Mutating a minibinder against a Methylococcaceae WGR domain-containing protein

Target sequence, possibly one domain of the full protein: MLTPVAYLEARDPARNIHRAYSIAYGQDLFGNWIVETTYGRIGAKGRTIVTIVGNEDEALKYVQKSLKRRQTAPKRIGVGYENRQS

Starting binder, 76 residues: MSLEEELKKVFNELVEKYKDSKNKNNLIVAEFGDILHEDFLEKGKIKSFAVSADPDTIQIKITSDEGVLYLIAQKN

The two are predicted to dock like this:
Amino acid sequence: MLTPVAYLEARDPARNIHRAYSIAYGQDLFGNWIVETTYGRIGAKGRTIVTIVGNEDEALKYVQKSLKRRQTAPKRIGVGYENRQS
Amino acid sequence: MSLEEELKKVFNELVEKYKDSKNKNNLIVAEFGDILHEDFLEKGKIKSFAVSADPDTIQIKITSDEGVLYLIAQKN
């Protein structure tokens, strides 16, 4: 069972930016460590990518790297990601 | 039996069934997809699923009310 980490949205209607991002990690049914990322337009299915990693530490490092990239969004695309999960 | 135990049992039975088949990954995924649809999705045990295969990998995602489950089998 995967552990959800974050769900983020970036919105700038004037430039038609409506991006959603989510990330989760955990073990599959056979014990493989994985990171699941989903990105796309808010409200759409989006694109899901599953990355197999060697252990829990590698999964957590991958998650932190991915979230850090979202933190640099204001410099890259002019709008920031905001957490929409309680 | 838990959903996770049931899914693993069914998958392992299909691996055994097709162990000597030339297109085993495609046959496993095709039949697992039918089972997921008929015995799990239609009966309300899961919300959705996705299956895929290539010669080296089988990947199955299952979404339930309890969360997201993955089954990933790779060849070394």

The site on the target combines strand residues D28, N32, I34, E36, T48, V50 and I52 with loop residues M1, L2, L29 and F30. Every structure and binding effect described here is computed, with nothing measured. Each trial mutates the best design so far, the incumbent, and is judged against it. The first incumbent is the starting binder, which the prediction cannot place reliably on the target.

Trial 1 is V68D, in the binder's third strand, where the valine has no dependable contacts to report. The variant probably binds more loosely than the incumbent. It also lacks a reliable pose, so contacts explain nothing here, although aspartate is generally a poorer strand former than valine. V68 stays.

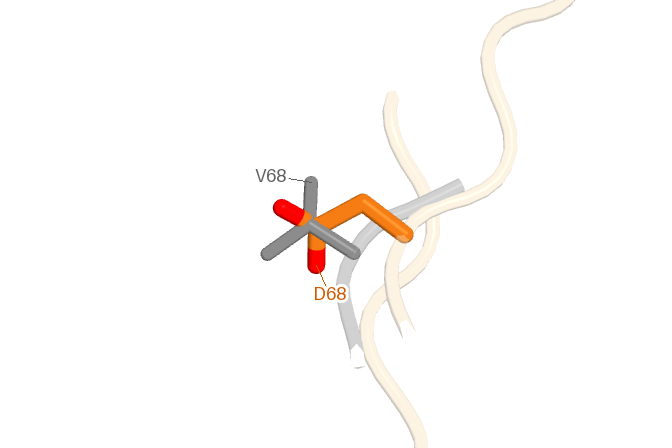
V68D, with the old binder laid onto the new pose and no target residue near enough to draw; close-ups show the old side chain in gray, the new one in orange and target residues in blue. Throughout, dashed lines are the polar contacts of just the one model drawn; only those that persist from model to model count as bonds in the text.

Trial 2 is I58R, in the binder's second strand, again with no known contacts for the old residue. The predicted change in binding is a large increase. The design now settles into a readable pose, yet R58 makes no consistent contact with the target. Any benefit is presumably indirect, perhaps through the binder's own fold or surface. I58R is carried forward.

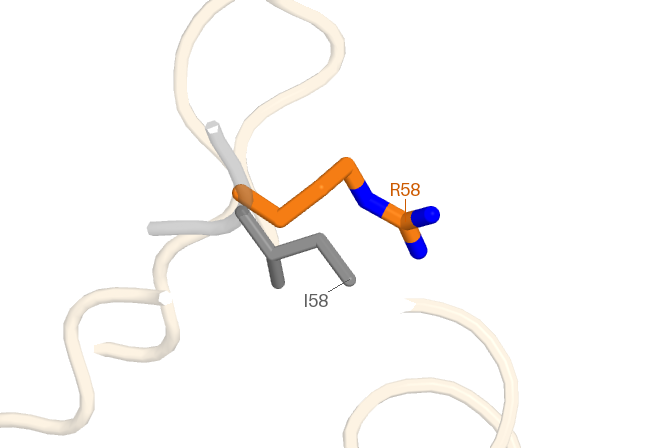
I58R, with no target residue close enough to be drawn.

Trial 3 pairs E4M in the first helix with S64N in the second strand. E4 rests against target M1 and hydrogen bonds to its backbone, while S64 only grazes that residue. Next to the incumbent, this variant is predicted to bind far worse. No reliable pose remains. Methionine cannot reproduce the glutamate's hydrogen bond, a plausible cause, but the two mutations cannot be separated. Both are dropped.

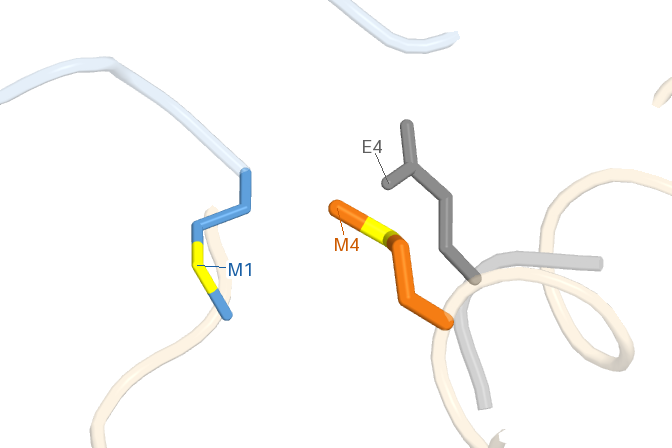
E4M beside target M1.

Trial 4 combines S64Y with Y70L. While S64 only brushes target M1, Y70 in the third strand lies against target L2, I34, E36 and V50. It also hydrogen bonds to E36 and pairs its backbone with that of target L29. The variant is probably much looser than the incumbent, and its placement becomes uncertain. Leucine lacks the tyrosine's broad ring and hydroxyl, though the added bulk at position 64 could also matter. Neither is kept.

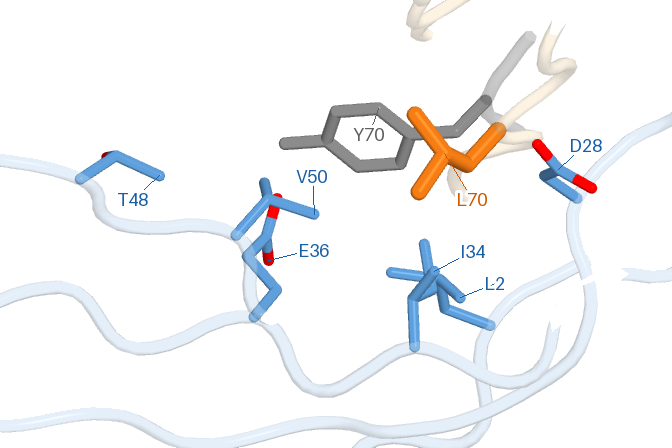
Y70L, laid onto the earlier design's pose, with target L2, D28, I34, E36, T48 and V50.

Trial 5 is L69F, at a third-strand leucine that touches target M1 and L29. Computed binding shows a large decrease. F69 keeps M1 but loses L29, and binder E4 no longer packs against M1. A flat, rigid ring seems to fit this spot less well than a branched aliphatic side chain. L69 stays.

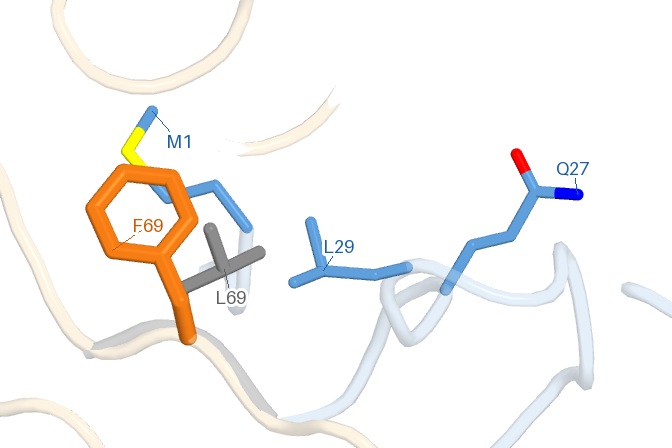
L69F with target M1, Q27 and L29.

Trial 6 tries L69W at the same leucine, with its contacts to target M1 and L29. Against the incumbent, the variant is expected to bind worse. Again only M1 is retained, and binder E4 loses its packing there. Tryptophan is bigger than phenylalanine yet costs less, so shape is a likelier explanation than volume alone. The incumbent stands.

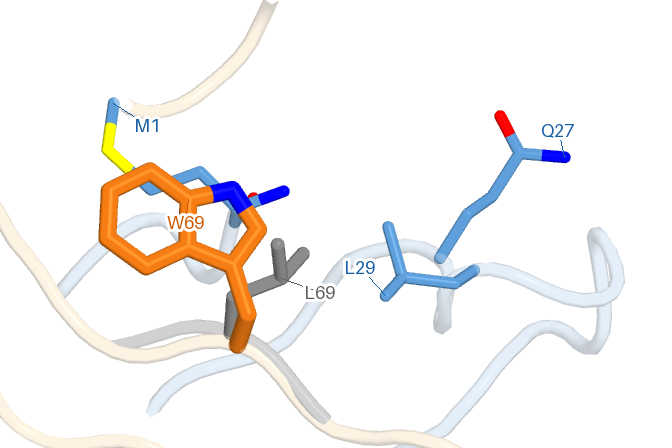
L69W with target M1, Q27 and L29.

Trial 7 makes F11A and V68I together. F11, in the first helix, contacts target L29 and F30, and V68 forms a backbone hydrogen bond with target L2. The pair is probably tighter than the incumbent. A11 touches only F30, while I68 keeps the backbone bond and adds packing against L2. Binder L7 gains target L29 and binder V15 gains target F30, although binder L69 loses L29.

The smaller alanine may let the helix settle differently over the loop, and isoleucine offers extra reach while still suiting a strand. Neither can be credited alone, and both are carried forward.

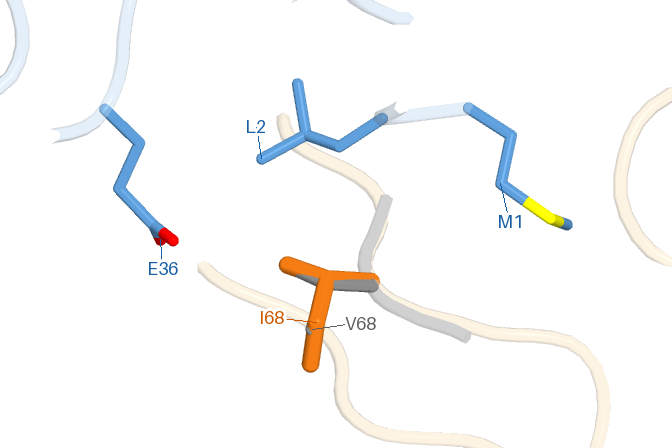
V68I with target M1, L2 and E36.

Trial 8 is E4D, shortening the binder glutamate that packs against target M1 and hydrogen bonds to its backbone. The predicted effect is a large drop in binding, and the pose is no longer dependable. Since the charge is unchanged, reach is the likely issue: one methylene fewer may leave the carboxylate short of its partner. E4 stays.

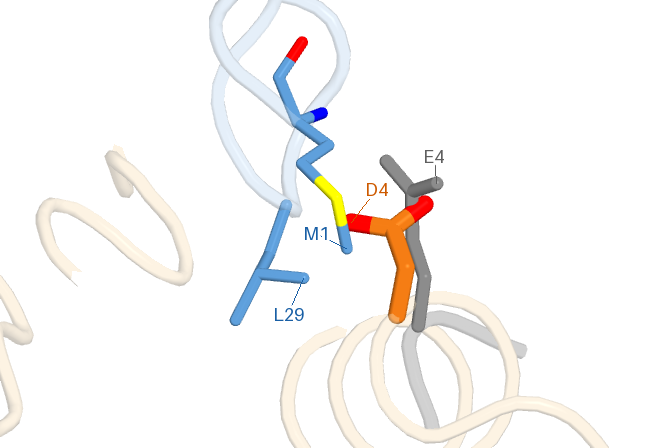
E4D, laid onto the earlier design's pose, with target M1 and L29.

Trial 9 is Q59I, at a second-strand glutamine that just skims target V50. Compared with the incumbent, the modelled variant binds far worse. I59 finds no lasting contact. Binder K61 loses its salt bridge to target E36, and binder I68 loses both its backbone bond and its packing with target L2. This suggests a shift in how the sheet sits, extending well beyond the mutated residue. Q59 is retained.

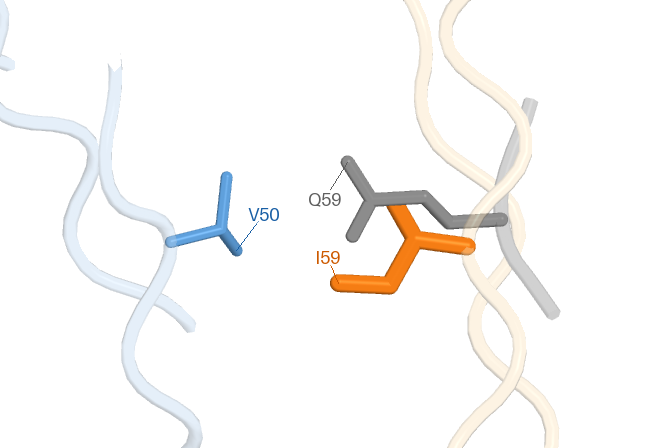
Q59I near target V50.

Trial 10 is K8F, replacing a first-helix lysine that lies against target L29. This one is probably much looser than the incumbent, and it cannot be placed with confidence. Lysine's flexible carbon chain can cover a leucine while its charge stays in water, an arrangement that a rigid ring may be unable to copy. The mutation is discarded.

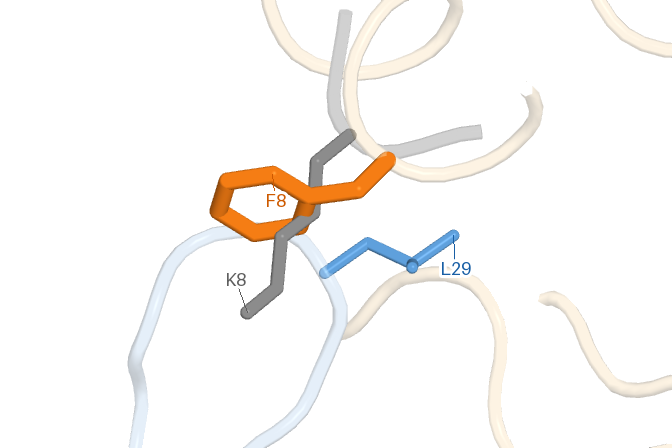
K8F, laid onto the earlier design's pose, with target L29.

Trial 11 is E4F, at the glutamate that holds target M1 through packing and a hydrogen bond. The computed change in binding is a steep decrease, with no trustworthy pose. Phenylalanine offers plenty of nonpolar surface but cannot accept that bond, and the extra surface apparently does not compensate. E4 stays.

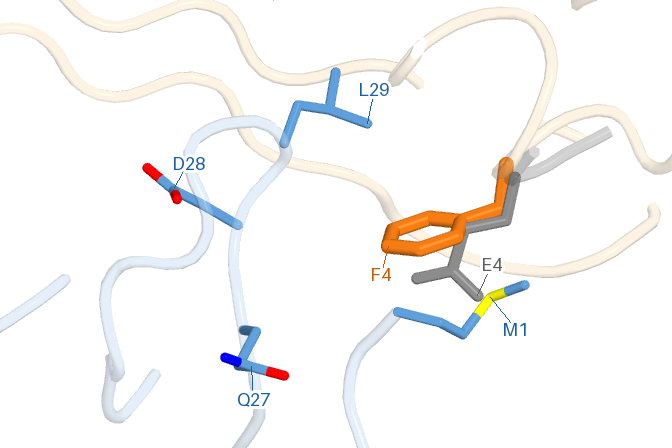
E4F with target M1, Q27, D28 and L29.

Trial 12 is F32L, in the binder's second helix, where the ring touches target L29. Set beside the incumbent, the variant is predicted to bind far worse. Its placement is unreliable. Leucine is still hydrophobic but may be too small to reach L29 or to support the surrounding binder residues. F32 is kept.

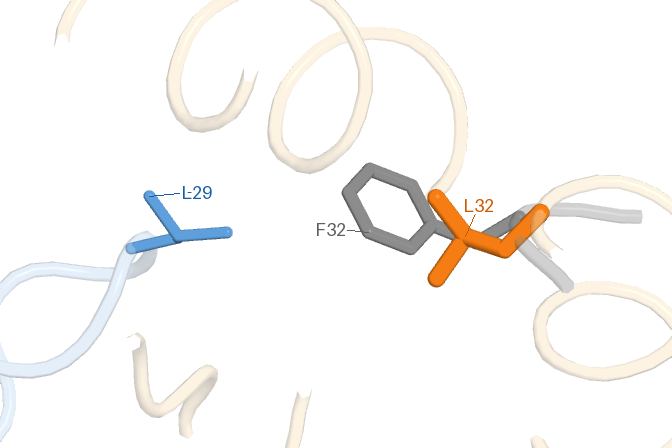
F32L, laid onto the earlier design's pose, with target L29.

Trial 13 joins G67Y and Y70M in the third strand. G67 lightly touches target M1. Y70 spans target L2, I34, E36 and V50, with hydrogen bonds to E36 and the L29 backbone. The variant probably binds much more loosely than the incumbent, and no firm pose emerges. As in trial 4, the ring and hydroxyl at position 70 are gone, but replacing a glycine could be disruptive by itself. Both are rejected.

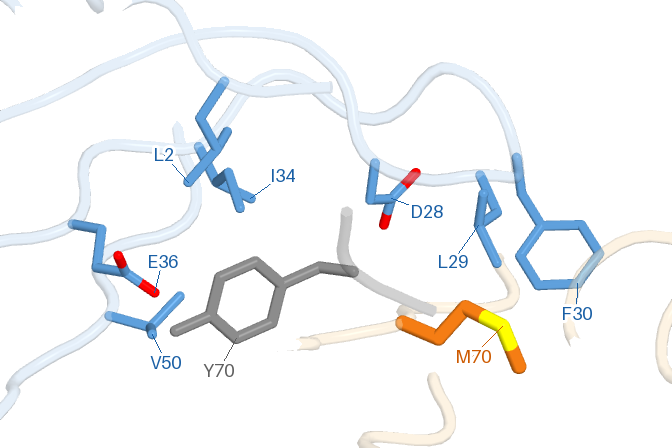
Y70M with target L2, D28, L29, F30, I34, E36 and V50.

Trial 14 is L7Y, at a first-helix leucine in contact with target L29. Predicted binding falls sharply, and the pose becomes uncertain. Binder K8 and F32 also touch L29, so there may be little room for a larger ring with a polar tip. L7 stays.

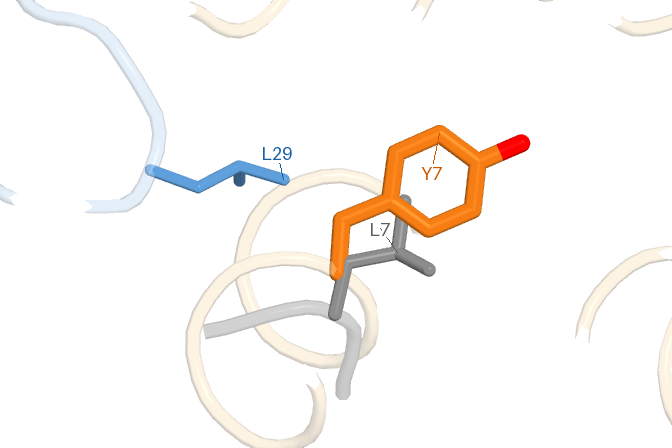
L7Y, laid onto the earlier design's pose, with target L29.

Trial 15 is E4L, again replacing the glutamate that packs on and hydrogen bonds to target M1. Next to the incumbent, it is expected to bind far worse. L4 only grazes target M1 and L29, and binder K8 loses its packing on L29. Without the hydrogen bond, this end of the helix seems less well anchored. The incumbent is unchanged.

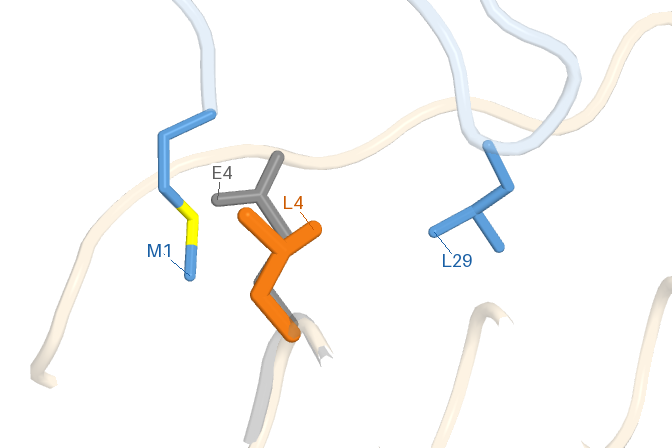
E4L with target M1 and L29.

Trial 16 is Q74I, near the end of the third strand, where the glutamine rests on target I52. The variant is probably much looser than the incumbent. I74 still touches I52, so the contacts do not explain the result. Matching one hydrophobic residue with another brings no predicted benefit here, and Q74 stays.

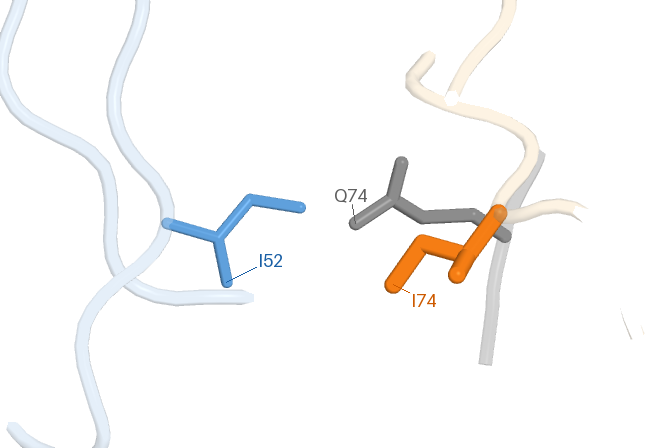
Q74I beside target I52.

Trial 17 is V15I, enlarging a first-helix valine that contacts target F30. The modelled change in binding is a large decrease. I15 keeps F30 and binder I72 gains target V50. However, binder A11 loses F30, binder I68 loses its packing on target L2, and the salt bridge from binder K61 to target E36 disappears. The added methylene may nudge the whole binder out of position. V15 is retained.

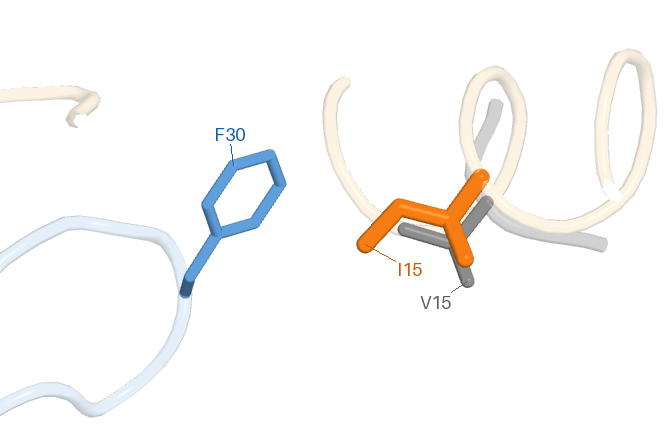
V15I beside target F30.

Trial 18 is A73V, at a third-strand alanine that only brushes target F30. Relative to the incumbent, the variant is predicted to bind better. V73 is just as marginal a contact, but binder Y70 and I72 now pack against target D28, while binder Q74 leaves target I52. Valine favors strand geometry and may improve how the neighboring residues sit. A73V is carried forward.

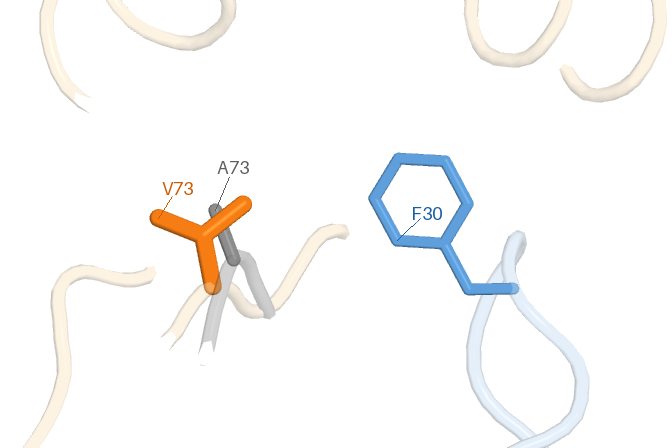
A73V near target F30.

Trial 19 is E4R, reversing the charge of the glutamate that packs against target M1 and bonds to its backbone. It is probably looser than the incumbent. R4 makes only glancing contact with target M1, Q27 and L29. Like the other replacements here, it shows no hydrogen bond to M1, which is the likely cost. E4 stays.

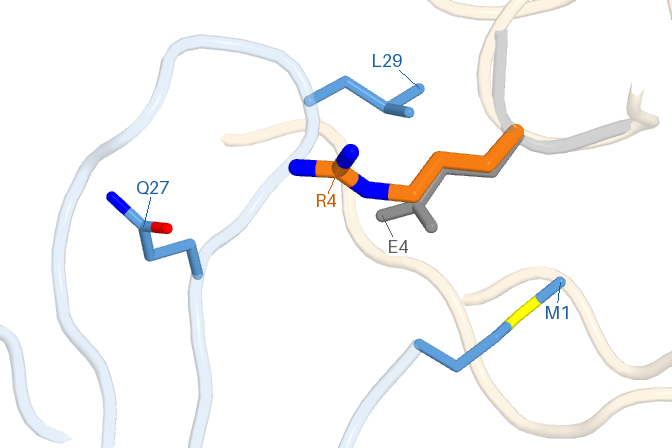
E4R with target M1, Q27 and L29.

The best design overall is the one from trial 18, carrying F11A, I58R, V68I and A73V. It has a confidently modelled interface and is predicted to bind far better than the start.

Final binder sequence: MSLEEELKKVANELVEKYKDSKNKNNLIVAEFGDILHEDFLEKGKIKSFAVSADPDTRQIKITSDEGILYLIVQKN

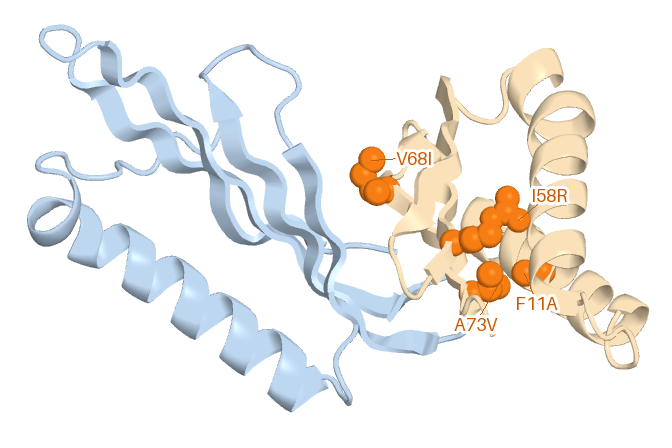
The final complex, with the target in pale blue, the binder in pale orange and side chains that differ from the start as orange spheres.

For this target, the predictions favor a binder strand that combines backbone pairing with hydrophobic packing. Binder I68 bonds to and packs against target L2. Binder Y70 bonds to the backbone of target L29, covers L2, D28, I34, E36 and V50, and hydrogen bonds to E36. Tyrosine looks well suited there, although it was only ever replaced alongside another mutation. Binder I72 extends the packing over target D28 and I34, and binder K61 supplies a positive charge for target E36.

Around the target's L29 and F30 loop, the predictions favor closely fitted nonpolar surface. Binder L7, F32 and the carbon chain of K8 meet L29, the small A11 and V15 meet F30, and L71 touches both. At target M1, they favor glutamate at binder position 4 for its reach and hydrogen bond, with leucine at 69 and further packing from E66. Arginine at binder position 58 and valine at 73 appear to help indirectly.

The changes to avoid, on these predictions, are aromatic rings at binder positions 7, 8 and 69, isoleucine at 15, 59 and 74, leucine in place of F32, and any of the tested replacements for E4. Extra hydrophobic bulk is usually predicted to weaken binding here, so check what each mutation does to the contacts around it as well as to its own.